Interviewer: The target is a phage portal protein from Burkholderiaceae: MTAFAYIDIADVPTHLRETSAQRIDSLTGATLIAFEGCPLIGQSEPEKPQQIEFPFPRLQAIRWQLVEWLSYYGINFTVVF

The starting antibody Fv, numbered sequentially along each chain, is: VH: QVQLQQSDAELVKPGASVKISCKASGYTFTSYFMHWAKQKPEQGLEWIGYIALRLDVIKYNEKFKGKATLTADKSSSTAYMQLNSLTSEDSAVYFCKRGSVGHWGQGTTLTVSS VL: DIQMTQSPASLSVSVGETVTITCRASENINGYLAWYQQKQGKSPQLLVYAADNLEDGVPSRFSGSGSGTQYSLKINSLQSEDFGSYYCQHYNTTPLTFGGGTRLEIK

Predicted complex (target, then binder):
């Protein structure tokens, strides 16, 4: 069972948003987003462009790195199992 | 300790190309974008662009499109910048830097001379 | 592109004096401004980030301030090791841009 973490892009500090790197996945139409210093790639669906989804895997080391980045910048997140 | 070790100074002729390397250590290479900047001896600094290593997305300052090509080798934690069709206007010190703000490499001096 | 106007271009001052260097952005940069010190022949070294946060290891005589389009770097009680060049840089959006620099010389 794969878990995901969700954020509202409006909660991301302006400079991280405005310097982010983005690519459209041509097969799905999803936007792939890399933020400076973030250990994982986020994605958003065309229907919900404000919501960014990250993997939230069971491996504590990877999960920890994402939580550290989100916490450092004070970004609210919701985990869905 | 974050370290960015750049390749040695280059002396080249007009019309040539050069590839400057930047070897990173002390952090997770793919978590930060690698940025590049140019400094002319009597001028300030200009941002060249970045490579976003997790997505392999490159963003250039419009002034450097066609002049600079940014690449990286993730297995060696090394970023590269190639400069093409060199002229005397390209003579400068070039820096890599980790992220939008923070650590800089030691610089690589490029001299384009006939 | 956001233009950064830095002043003064050069300053000749004595040890112990207080110095203020300013940067003006052509539009709001939301406090995402860094200050760098660069010694002759060396790479820039980060002093201040996010307008007013002092980088670890930087002496407390350095301080940054400002918001919106107006920012300042202040050096209290100048020391001999503080001479060199200073640059502001915004990182609010791409392209990143730098001020023209301030050369700080001993009088």
């Amino acid at each position: 069972m794969t878990a995901f973490a969700y954020i509202d892009i409006a909660d991301v500090p302006t400079h991280l948003r405005e310097t982010s790197a983005q690519r459209i996945d041509s097969l799905t139409g999803a936007t792939l987003i890399a933020f400076e210093g973030c250990p994982l790639i986020g994605q958003s669906e065309p229907e919900k462009p404000q919501q960014i989804e990250f993997p939230f895997p069971r491996l504590q080391a990877i999960r920890w790195q994402l939580v550290e980045w989100l916490s450092y910048y004070g970004i609210n997140f919701t985990v869905v199992f | 300790q974050v370290q960015l070790q750049q390749s040695d100074a280059e002396l080249v002729k007009p019309g040539a190309s050069v590839k400057i390397s930047c070897k990173a250590s002390g952090y997770t290479f793919t978590s930060y974008f690698m940025h590049w900047a140019k400094q002319k001896p009597e001028q300030g600094l200009e941002w060249i662009g970045y490579i976003a290593l997790r997505l392999d997305v490159i963003k250039y300052n419009e002034k450097f499109k066609g002049k600079a090509t940014l690449t990286a080798d993730k297995s060696s934690s090394t970023a590269y910048m190639q400069l093409n069709s060199l002229t005397s206007e390209d003579s400068a010190v070039y820096f890599c830097k980790r992220g939008s703000v923070g650590h800089w490499g030691q610089g690589t001096t490029l001299t384009v001379s006939s | 592109d956001i233009q950064m106007t830095q002043s003064p271009a050069s300053l000749s001052v004595s040890v112990g004096e207080t110095v203020t260097i300013t940067c003006r952005a052509s539009e709001n940069i939301n406090g995402y401004l860094a200050w760098y010190q660069q010694k002759q022949g060396k790479s820039p070294q980060l002093l201040v980030y996010a307008a007013d946060n002092l980088e670890d290891g930087v002496p407390s005589r350095f301080s940054g301030s400002g918001s919106g389009t107006q920012y300042s770097l202040k050096i209290n009680s100048l020391q001999s090791e503080d001479f060199g060049s200073y640059y502001c840089q915004h990182y609010n959006t791409t392209p990143l841009t730098f001020g023209g620099g301030t050369r700080l010389e001993i009088k």

Designer: Every structure and every shift in binding here is a prediction, not a measurement.

Interviewer: What does the first step, heavy F33V + heavy R54V + light N92H, do?

Designer: Predicted affinity falls sharply. Heavy F33 originally lies against target S20, A21 and A34 to E36, while heavy R54 hydrogen-bonds to the target P39 backbone. The variant has no reliable pose, so the missing ring is only a suspect.

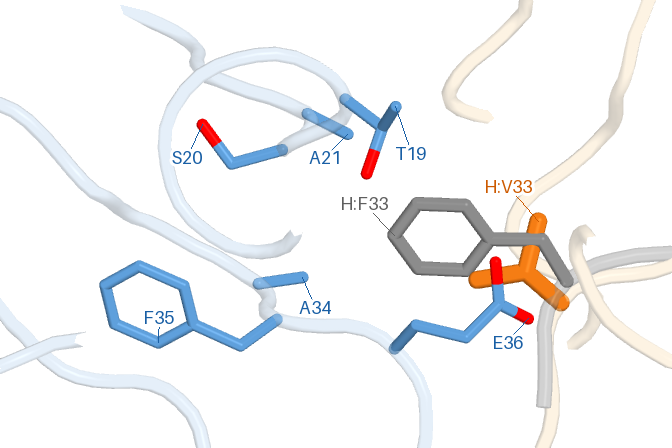
Heavy F33V is overlaid on the earlier pose, with the old side chain gray, the new one orange and target residues, including A34 to E36, blue. In every panel, a dashed line is a polar contact in that particular model; a bond that most other predictions lack is treated as absent in the text.

Interviewer: And heavy F33M + heavy L55I + light N92S?

Designer: That scores far below the start. Heavy L55 nestles among target residues including L32, I33, A34 and I41, whereas light N92 only grazes the target. Both heavy edits stay hydrophobic, suggesting that shape matters, but the new contacts are uncertain.

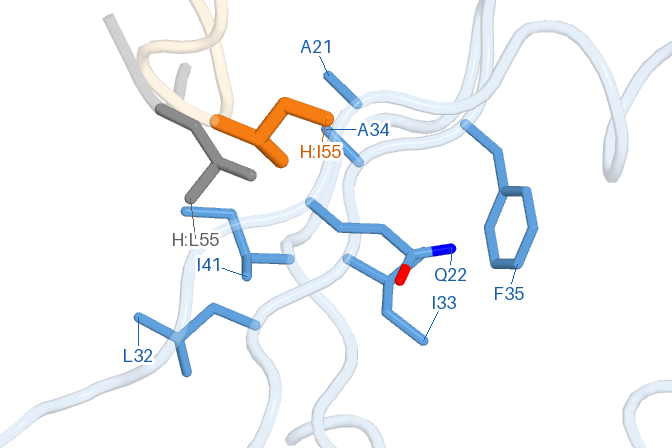
Heavy L55I is placed on the earlier pose beside target L32, I33, A34 and I41.

Interviewer: What about heavy S31W + heavy H35E?

Designer: It is expected to reduce affinity greatly. Heavy S31 makes a backbone hydrogen bond with target G37, and heavy H35 bonds to target E36. No dependable pose emerges, but a glutamate facing that acidic residue would plausibly repel it.

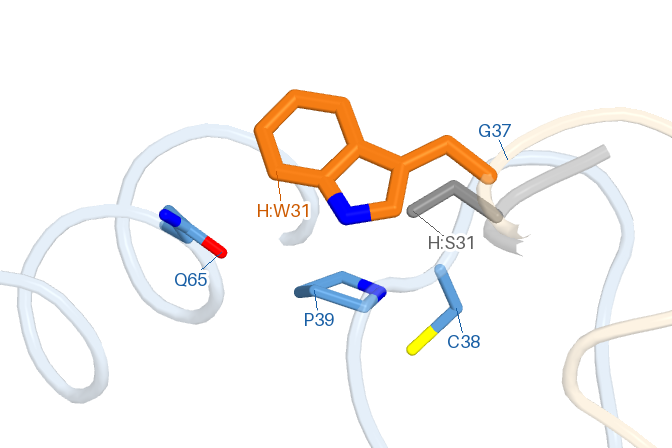
Heavy S31W is overlaid on the earlier pose near target G37 to P39.

Interviewer: How does heavy L55Y + heavy S100D + light Y91Q fare?

Designer: Computed binding goes far down. Heavy S100 also hydrogen-bonds to target E36, and light Y91 rests against target H15. Charge repulsion, lost aromatic packing or crowding at heavy 55 could contribute, though the variant cannot be placed reliably.

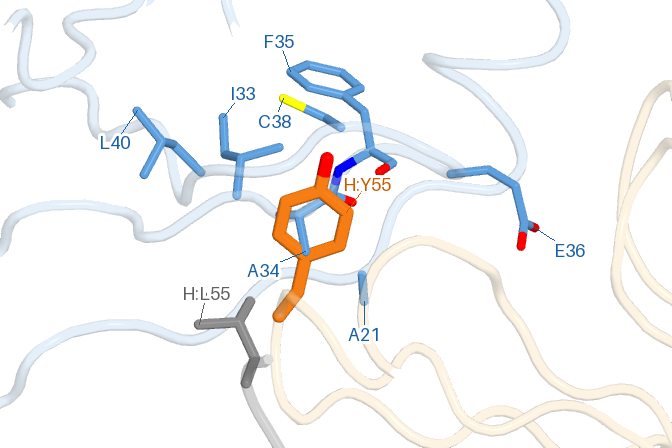
Heavy L55Y is laid over the earlier pose near target I33, A34 and F35.

Interviewer: And heavy S31T + heavy V57I?

Designer: Predicted affinity rises, making this the current lead. Heavy T31 keeps the backbone bond to target G37 and now packs against it. Heavy I57 adds target Q22 to its contacts with A21 and R23. Each edit adds one carbon and may fill spare room, although heavy F33 and L55 lose some packing.

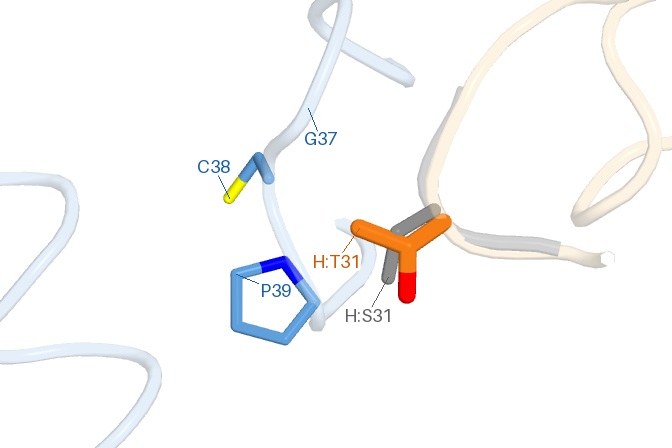
Heavy S31T appears beside target G37, C38 and P39.

Interviewer: What happens with heavy R54L + light Y49L + light T94L?

Designer: It is expected to enhance affinity, and all three edits join the current lead. Heavy 54 gives up its bond and packing with target P39 to lie against L40 and I41, a natural setting for leucine, while heavy T31 picks up target P39. Light L94 still meets target T19, and framework residue light L49 still just brushes target Y72. Hydrophobic matching may explain the gain, but no edit is isolated.

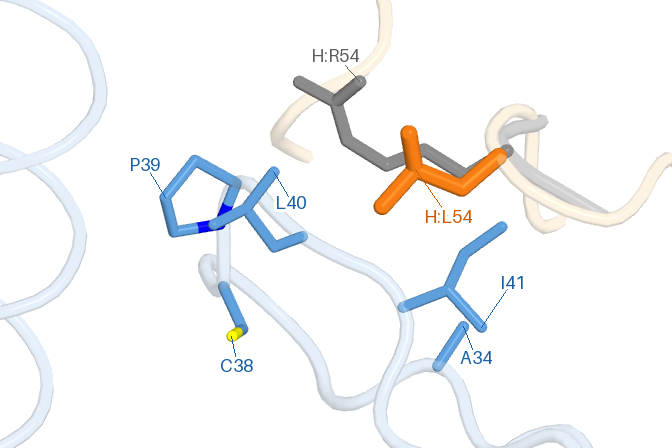
Heavy R54L is shown with target P39, L40 and I41.

Interviewer: How about heavy T31I + heavy F33H + light N30D?

Designer: It scores below the current lead. Heavy I31 preserves threonine's contacts, but heavy H33 loses target F35 and the backbone bond to E36. Light D30 loses a faint contact with target T14. The more polar ring at heavy 33 seems the likeliest cause.

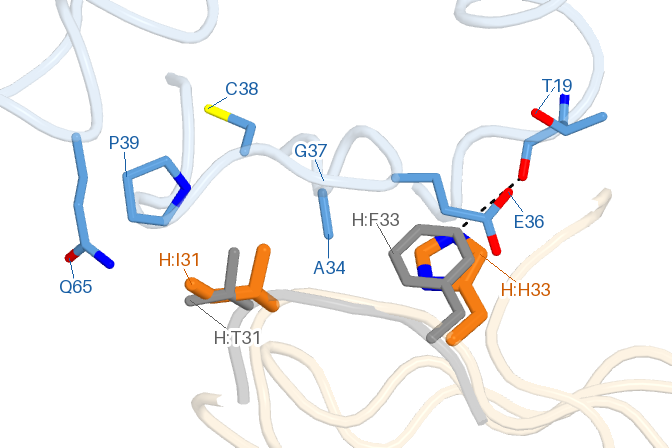
Heavy T31I and F33H are shown with target A34, E36, G37 and P39.

Interviewer: And heavy T31L + light L94F?

Designer: This is expected to be a much weaker binder. Heavy L31 adds target C38 and light F94 stays on target T19, but hydrogen bonds vanish from heavy F33 to target E36 and from heavy Y50 to target T19 and S20. The extra bulk may shift the interface, gaining packing at the expense of those bonds.

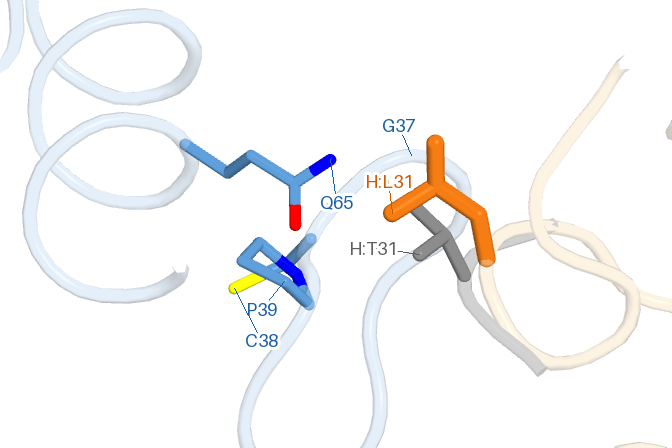
Heavy T31L appears near target G37, C38 and P39.

Interviewer: What does heavy L53P + light Y32F + light L94P give?

Designer: Predicted affinity falls steeply, and the contacts don't explain why. Heavy 53 has no lasting contact either way, light 32 stays on target H15, and light 94 on target T19. The prolines might strain their loops.

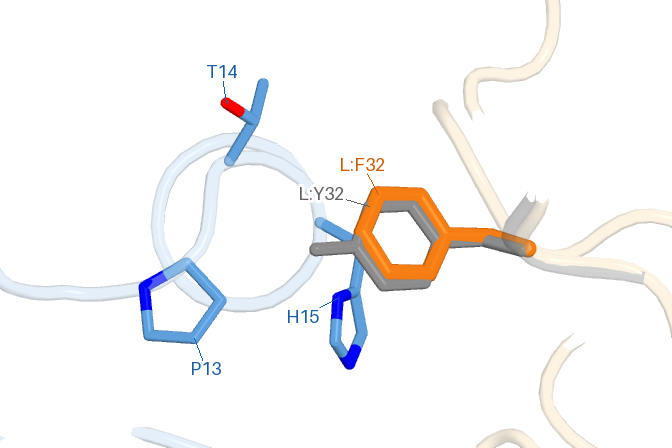
Light Y32F is shown beside target P13, T14 and H15.

Interviewer: What about heavy Y50T + light Y32L?

Designer: Computed binding goes down substantially. Heavy Y50 bonds to the backbone of target T19 and S20 and leans on A21. Threonine, probably too short, loses all of this, and the bond from heavy F33 to target E36 goes too. Light L32 still meets target H15.

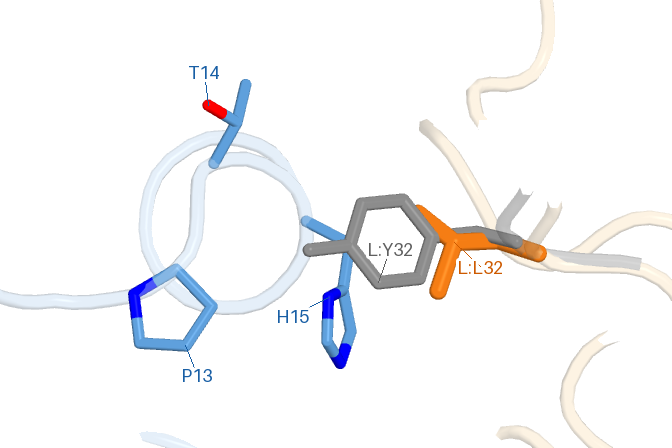
Light Y32L appears with target P13 to H15.

Interviewer: And heavy H35E + heavy Y50N + light Y32M?

Designer: This step scores far below the current lead. It replaces partners of target E36, T19, S20 and H15 at once, leaving no trustworthy pose. Repulsion between glutamates is again a plausible contributor.

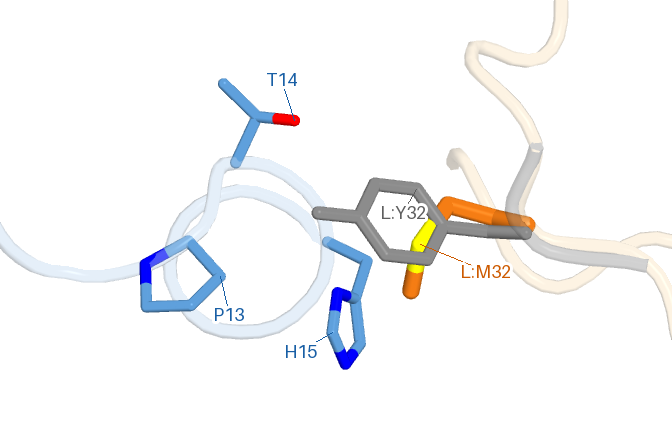
Light Y32M is overlaid on the earlier pose near target P13 to H15.

Interviewer: How does heavy F33K + heavy L55W do?

Designer: It is expected to reduce affinity severely. Both original side chains pack around target A34. The new arrangement is uncertain, but lysine may bury a charge there and tryptophan may not fit.

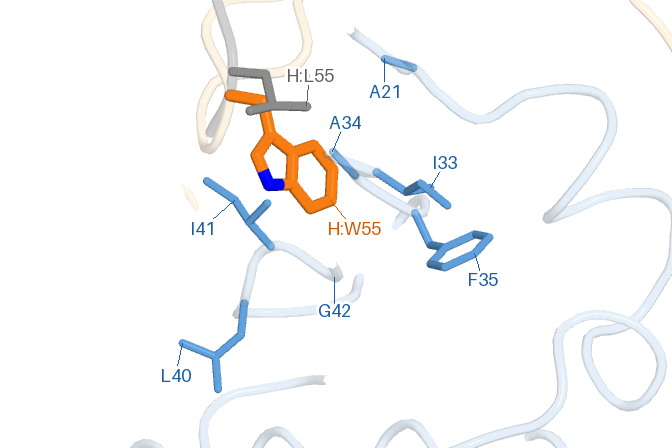
Heavy L55W is placed on the earlier pose near target I33, A34 and I41.

Interviewer: What about heavy F33L + light N92S?

Designer: Predicted affinity falls a long way. Heavy L33 still touches target E36 but loses its backbone bond there, along with target A34 and F35. Heavy H35 also loses its bond to target E36, while light 92 remains marginal. This suggests that the phenylalanine ring supports the neighbouring polar contacts.

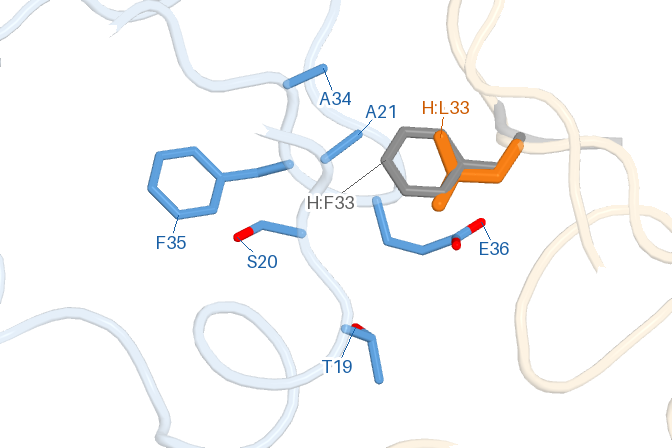
Heavy F33L is shown with target A34, F35 and E36.

Interviewer: And heavy F33Y + heavy H35K + heavy Y50S?

Designer: That is expected to be a far weaker binder. All three original residues make hydrogen bonds, to target E36 or the target T19 and S20 backbone. Serine probably cannot span tyrosine's distance, but without a credible pose the cause stays open.

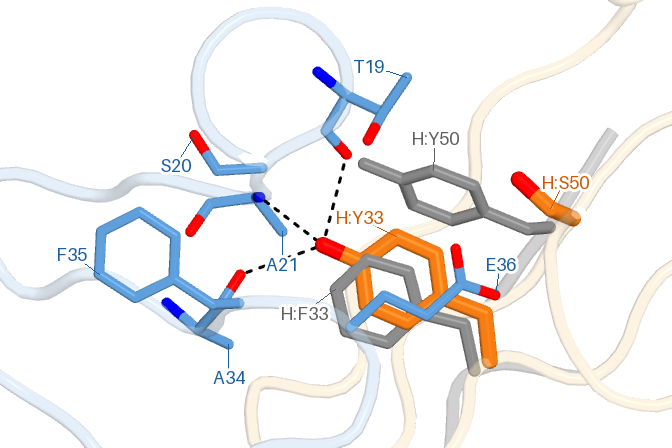
Heavy F33Y and Y50S appear with target T19 to A21 and A34 to E36.

Interviewer: What happens with heavy H35R + heavy Y50K + light Y32T?

Designer: Computed binding goes down sharply. Heavy R35 forms a salt bridge with target E36 and light T32 stays on target H15, but heavy K50 loses tyrosine's bonds and merely skims target T19. The salt bridge apparently cannot offset the losses.

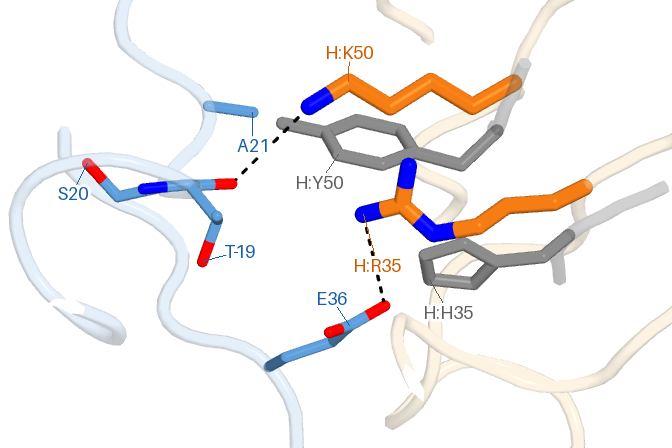
Heavy Y50K and H35R are shown with target T19, S20, A21 and E36.

Interviewer: Which design is best overall?

Designer: The current lead, carrying heavy S31T + heavy R54L + heavy V57I + light Y49L + light T94L. Its predicted affinity is far above the start's, and its interface is confidently modelled: VH: QVQLQQSDAELVKPGASVKISCKASGYTFTTYFMHWAKQKPEQGLEWIGYIALLLDIIKYNEKFKGKATLTADKSSSTAYMQLNSLTSEDSAVYFCKRGSVGHWGQGTTLTVSS VL: DIQMTQSPASLSVSVGETVTITCRASENINGYLAWYQQKQGKSPQLLVLAADNLEDGVPSRFSGSGSGTQYSLKINSLQSEDFGSYYCQHYNTLPLTFGGGTRLEIK

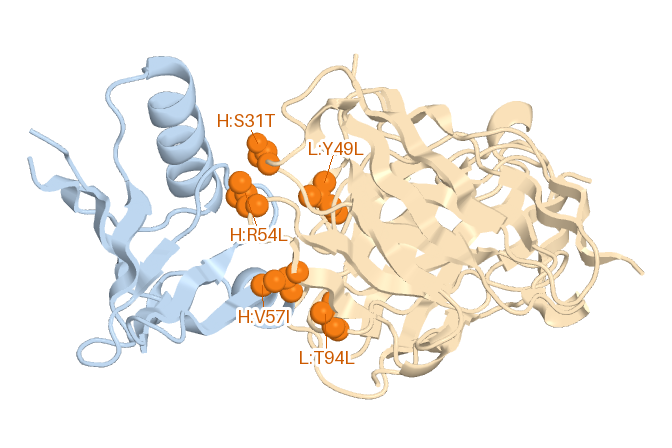
The final complex shows the target in pale blue, the binder in pale orange and side chains changed from the start as orange spheres.

Interviewer: So what does this target want from a binder?

Designer: The predictions favor keeping heavy F33, H35 and S100 around target E36, heavy Y50 reaching the target T19 and S20 backbone, and heavy L55 on the hydrophobic patch of target L32 to A34 and I41. Light Y32 and Y91 supply aromatic packing on target H15.

Around that core, they favor modest gains in nonpolar surface: threonine at heavy 31, isoleucine at heavy 57, and leucine at heavy 54 and light 94. They disfavor acids near target E36, replacements for heavy F33 or Y50, aromatic bulk at heavy 55 or light 94, and prolines at heavy 53 or light 94. Because every step combines edits, each preference for a single position remains an inference.